# Fitting an antibody to a charged and aromatic face of TonB

How do you cover a protein surface where arginines sit among tyrosines and small hydrophobic side chains? Burying a charge costs it its water, so a binder has to offer polar partners in exchange while fitting closely against the greasy patches next door. That is the problem posed by this stretch of strands and helix on the energy transducer TonB from Massilia.

Here is the target: MRSLLLSTALILPALASAEVPYFPRFARQALDAEVLSWELCPKPEYPRSSARNEEEGSVTLHFTVGADGRLLATRVASSSGYRALDAAAYSALSQCRFRPASIDGDPVQMTMYVQYIWSLE

And here is our starting antibody Fv: VH: QVQLVQSGAEVKKPGASVKVSCKASGYIDNNNFFEWVRQAPRQGLEWMGEIDLFMGFIRLNQKFKDRVTMTRDTSTSTVYMELSSLRSEDTAVYYCARPFFFNGFAYWGQGTLVTVSS VL: DIVMTQTPLSLSVTPGQPASISCRSSQSLEEIAGITFLYWYLHKPGQPPQLLIYEVSKRHSGVPDRFSGSGSGTDFTLKISRVEAEDVGVYYCMQSDLYTATFGGGTKVEIK

We number residues sequentially along each chain, calling the antibody's residues heavy or light. Every structure and outcome here is computed by a predictive model, and none is confirmed by experiment. Each step is compared with the parent sequence, meaning the best design so far.

## Heavy D52N

We begin in CDR-H2, changing heavy Asp52, which hydrogen-bonds to TonB's Tyr113, to asparagine. Bearing D52N, the antibody is predicted to bind far less strongly. The model cannot place it reliably, so we have no new contacts to inspect. Since the two side chains are nearly the same shape, the carboxylate itself probably matters. We keep the parent sequence.

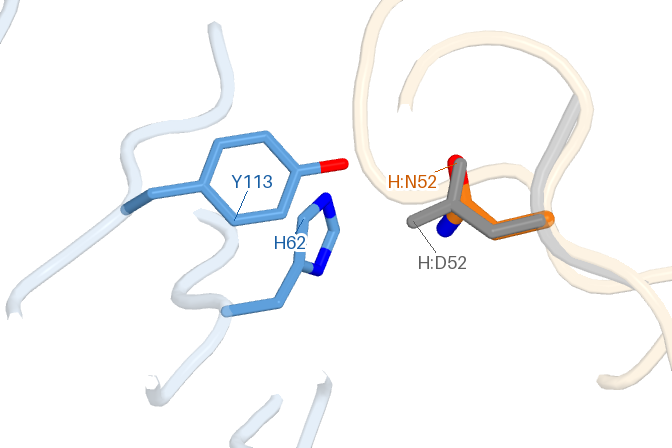
Heavy D52N is shown with the old side chain in gray, the new one in orange, and TonB's His62 and Tyr113 in blue. Each close-up shows one of several predicted models, with close polar atoms joined by dashes; the discussion ignores those that don't recur across predictions.

## Heavy F33Q/F101W

Now take two phenylalanines. Heavy Phe33, in CDR-H1, rests against TonB's His62 and Arg75, and heavy Phe101, in CDR-H3, against its Leu72 and Ala73. The F33Q/F101W change seems to hurt predicted binding badly, and no dependable complex emerges. Losing one ring or enlarging the other could be responsible; this step cannot separate them.

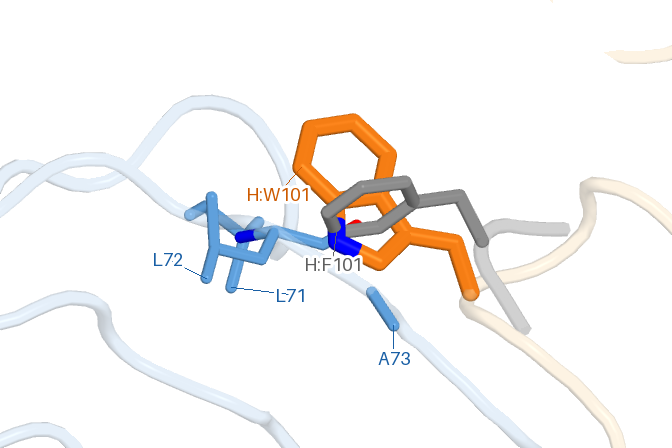
Heavy F101W appears beside TonB's Leu71, Leu72 and Ala73.

## Heavy F33Y

What if heavy Phe33 keeps its ring, by the target's His62 and Arg75, and gains a hydroxyl? The modeling suggests that F33Y greatly loosens binding relative to the parent sequence. The antibody's placement becomes uncertain, so we can only infer that this spot tolerates added polarity poorly, which would also fit the glutamine variant.

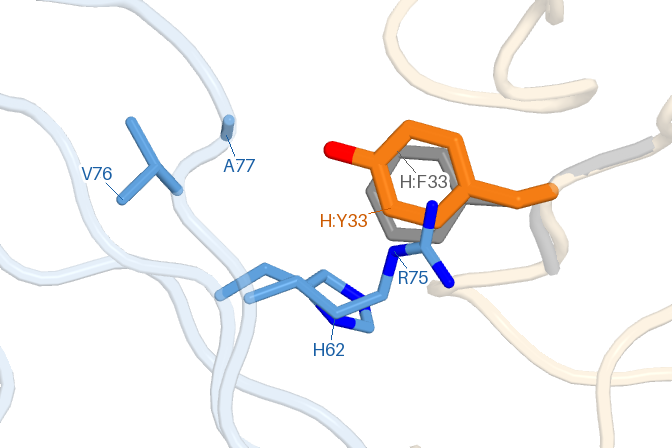
Heavy F33Y is drawn with TonB's His62, Arg75, Val76 and Ala77.

## Heavy F101Y/F102L

In CDR-H3, heavy Phe101 lies against TonB's Leu72 and Ala73, while heavy Phe102 just grazes its Leu72 and Tyr90. For F101Y/F102L against this target, the prediction is strongly unfavorable. There is no trustworthy arrangement to tell us whether the added hydroxyl or the lost ring is at fault, and we keep neither mutation.

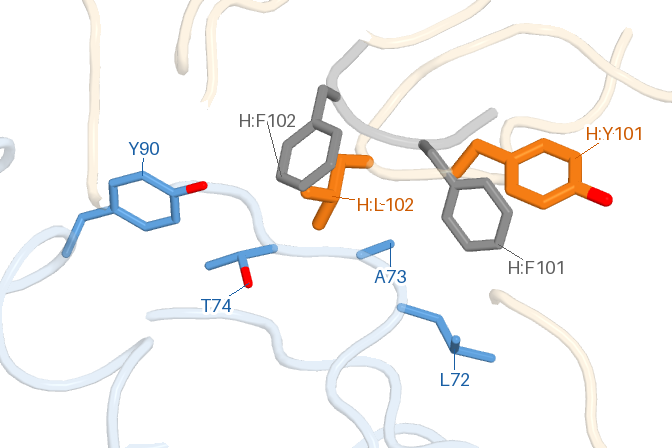
Heavy F101Y/F102L is shown near TonB's Leu72, Ala73, Thr74 and Tyr90.

## Heavy R59Y

Heavy Arg59, in CDR-H2, hydrogen-bonds to the backbone of TonB's Val76, but also brings its positive charge close to the target's Arg75. With R59Y, the antibody is expected to bind much less strongly, and the model settles on no clear binding mode. Perhaps the backbone bond is worth more than the repulsion costs. The starting design remains our parent sequence.

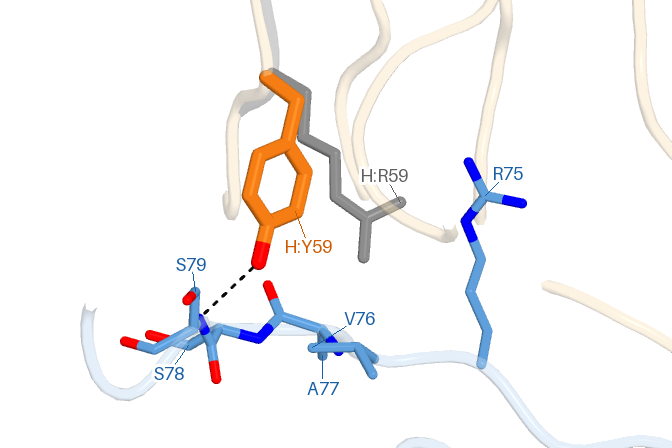
Heavy R59Y appears alongside TonB's Arg75 through Ser79.

## Heavy D29L

Heavy Asp29 sits in CDR-H1, only brushing TonB's Thr111. The D29L change seems to help predicted binding. Heavy Leu29 makes a backbone hydrogen bond to the target's Gln109, and farther away heavy Phe102 settles against the target's Thr74. A leucine side chain cannot hydrogen-bond, so its likely effect is indirect: shedding a charge at the rim may let the loop sit better. We carry D29L forward.

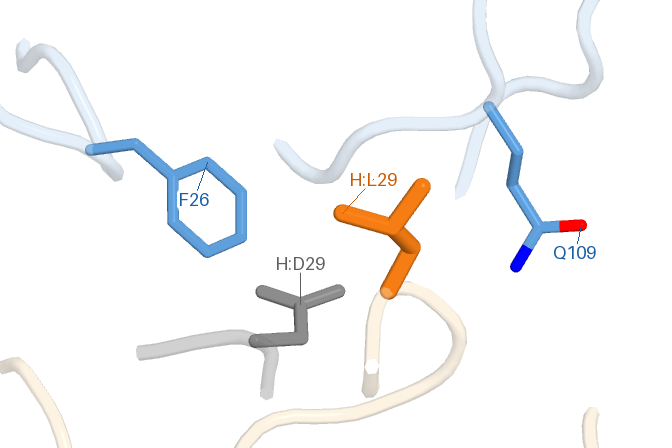
Heavy D29L is drawn with TonB's Phe26 and Gln109.

## Heavy N30T/F102H

In this parent sequence, heavy Asn30 of CDR-H1 makes a backbone hydrogen bond to TonB's Thr64, and heavy Phe102 covers its Leu72, Ala73 and Thr74. The modeled complex suggests that N30T/F102H tightens binding greatly.

Heavy Thr30 only skims the target's Thr64, Gln109 and Thr111. But look at heavy His102. It stays against TonB's Ala73, hydrogen-bonds to Tyr90 and the Thr74 backbone, and uses its own backbone to bond with Arg75. Meanwhile, heavy Phe100 replaces heavy Phe101 on the target's Leu72. A ring with polar nitrogens plausibly suits this meeting of strand and helix, although we cannot credit either mutation alone. Both join the parent sequence.

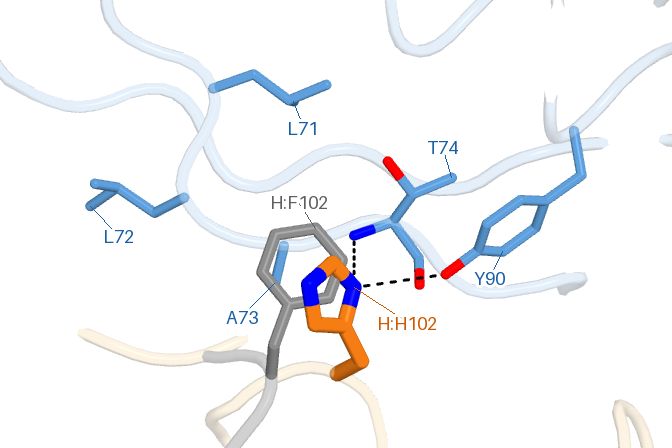
Heavy F102H is shown with TonB's Leu71 through Thr74 and Tyr90.

## Heavy E50D/H102K

Next we shorten heavy Glu50, a CDR-H2 salt-bridge partner of TonB's Arg75, and put lysine in place of heavy His102, with the bonds we have just seen. The computed verdict on E50D/H102K is strongly unfavorable.

Heavy Asp50 keeps the salt bridge, but heavy Lys102 merely leans on the target's Leu72, and heavy Arg59 loses its backbone partner. Heavy Asn103 picks up a bond to TonB's Thr74 backbone. Losing the histidine's network is a likely cause, though the shorter acid may contribute. The parent sequence stands.

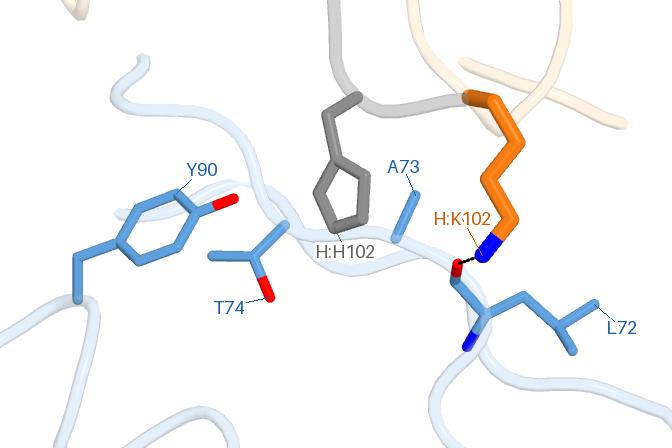
Heavy H102K appears near TonB's Leu72, Ala73, Thr74 and Tyr90.

## Heavy R59A

Return to heavy Arg59, near TonB's Arg75 and bonded to its Val76 backbone, and trim it to alanine. Bearing R59A, the antibody is predicted to bind far less strongly, with no reliable docking. A large replacement and a small one now fare alike, which suggests that arginine's reach and hydrogen bonding are what they lack.

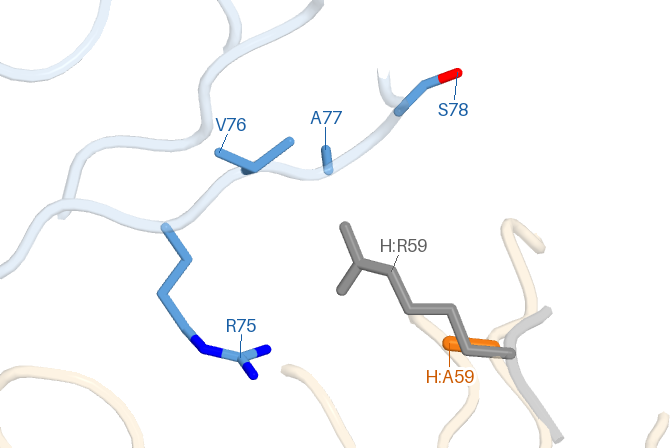
Heavy R59A is drawn beside TonB's Arg75 through Ser78.

## Light I35L

Over in CDR-L1, light Ile35 makes only glancing contact with TonB's Tyr90. The I35L change seems to hurt predicted binding. Leucine touches that tyrosine just as faintly, so the local contacts do not explain it. The effect may be indirect, since heavy His102 loses its bond to the target's Thr74 backbone and heavy Phe100 leaves Leu72. We keep isoleucine.

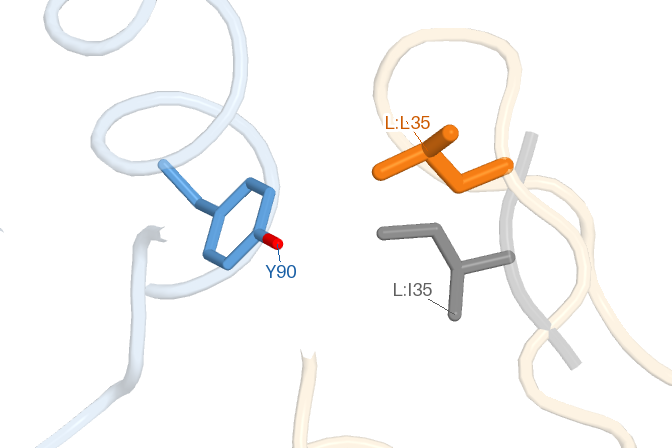
Light I35L is shown next to TonB's Tyr90.

## Heavy F100L with light Y99R

Heavy Phe100, in CDR-H3, rests on TonB's Leu72. Light Tyr99, in CDR-L3, contacts its Val76 and Ser79 and hydrogen-bonds to Asp86. The modeled complex suggests that F100L/Y99R loosens binding greatly.

You might expect arginine to pair with that aspartate, yet light Arg99 only lies against the target's Ser79, and heavy Leu100 finds no consistent partner. The whole antibody shifts, and heavy Arg59 and His102 lose their hydrogen bonds to the strand. Either ring, or both, may help hold the orientation, and both stay.

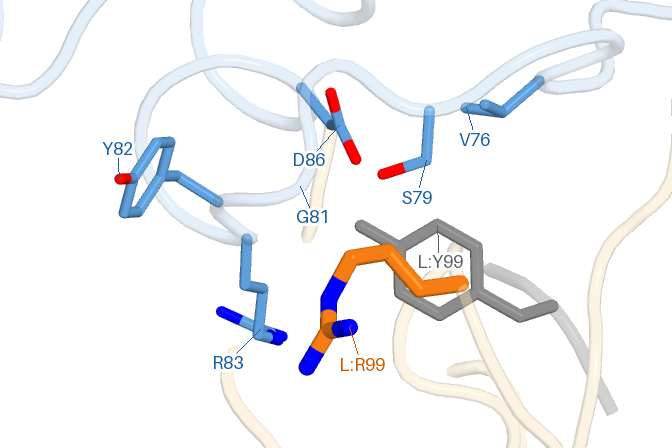
Light Y99R appears among TonB's Val76, Ser79, Arg83 and Asp86.

## Heavy N103T with light Y99H

Heavy Asn103, in CDR-H3, hydrogen-bonds to TonB's Arg75, as light Tyr99 does to its Asp86. For N103T/Y99H, the prediction is unfavorable.

Light His99 looks well accommodated, bonding to the target's Ser79 and Asp86 and touching Gly81, Tyr82 and Arg83. However, heavy Thr103 has no lasting contact, heavy His102 loses its bond to TonB's Arg75, and light Glu30 loses its salt bridge to TonB's Arg83. Those losses probably outweigh the local gains, and we keep the parent sequence.

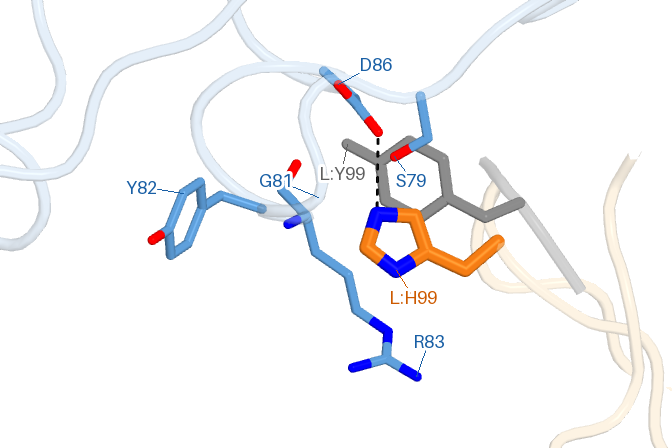
Light Y99H is drawn with TonB's Ser79, Gly81, Tyr82, Arg83 and Asp86.

## Heavy D52V

Now we make heavy Asp52, the hydrogen-bond partner of TonB's Tyr113, hydrophobic. With D52V, the antibody is expected to bind much less strongly, and its position cannot be assigned with confidence. Valine and asparagine both remove the charge, which supports our inference that a carboxylate belongs here.

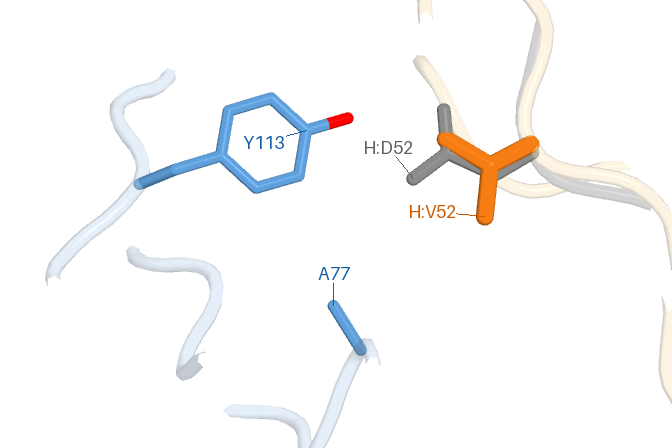
Heavy D52V is shown near TonB's Ala77 and Tyr113.

## Light L98W

Light Leu98, in CDR-L3, nestles among TonB's Val76, Asp86, Ala87 and Tyr90. The L98W change seems to hurt predicted binding. Tryptophan touches the same residues, but heavy His102 loses its hydrogen bonds to the target's Arg75 and Tyr90. The extra bulk may disturb that neighboring network, so leucine stays.

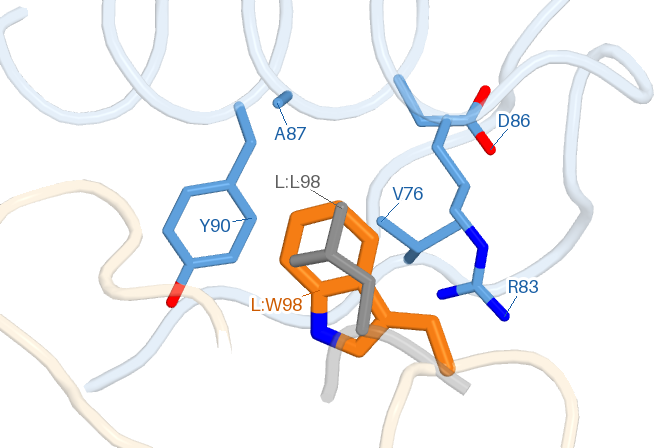
Light L98W appears with TonB's Val76, Arg83, Asp86, Ala87 and Tyr90.

## What this face of TonB asks of a binder

The best design of the series carries heavy D29L/N30T/F102H. It is predicted to bind far better than the start, with moderate confidence in the modeled interface.

Here is its sequence: VH: QVQLVQSGAEVKKPGASVKVSCKASGYILTNNFFEWVRQAPRQGLEWMGEIDLFMGFIRLNQKFKDRVTMTRDTSTSTVYMELSSLRSEDTAVYYCARPFFHNGFAYWGQGTLVTVSS VL: DIVMTQTPLSLSVTPGQPASISCRSSQSLEEIAGITFLYWYLHKPGQPPQLLIYEVSKRHSGVPDRFSGSGSGTDFTLKISRVEAEDVGVYYCMQSDLYTATFGGGTKVEIK

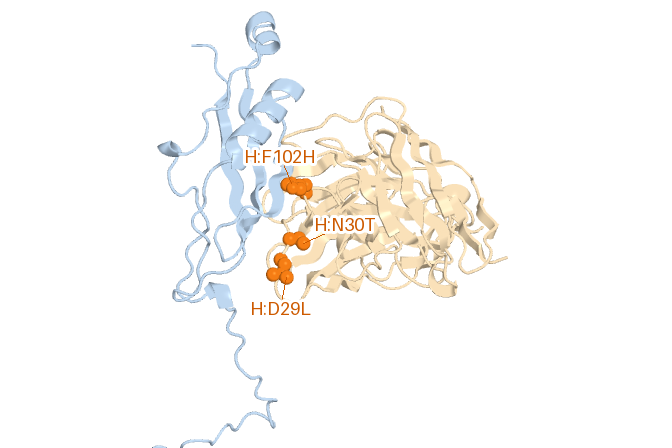
The whole complex shows TonB in pale blue and the antibody in pale orange, with heavy D29L/N30T/F102H as orange spheres.

So what should you take away? The predictions favor surrounding TonB's Arg75 with acids at heavy Glu35 and Glu50, a plain ring at heavy Phe33 and an amide at heavy Asn103. Along that same strand, they favor hydrogen bonds from heavy Arg59 and from heavy His102, which also reaches the target's Tyr90. For TonB's Tyr113, they favor the carboxylate of heavy Asp52, flanked by heavy Phe54 and Met55. At the rim, they prefer heavy Leu29 to an acid.

On the helix, the favored design sets the modestly sized light Leu98 against the target's Ala87 and Tyr90, light Tyr99 against its Asp86, and light Glu30 against its Arg83.

The predictions argue against neutralizing heavy Asp52, adding polarity at heavy Phe33, removing heavy Arg59 to relieve repulsion, or enlarging light Leu98. And watch heavy His102 whenever you mutate elsewhere, because even a swap as mild as light I35L comes with a disturbed network there and weaker predicted binding.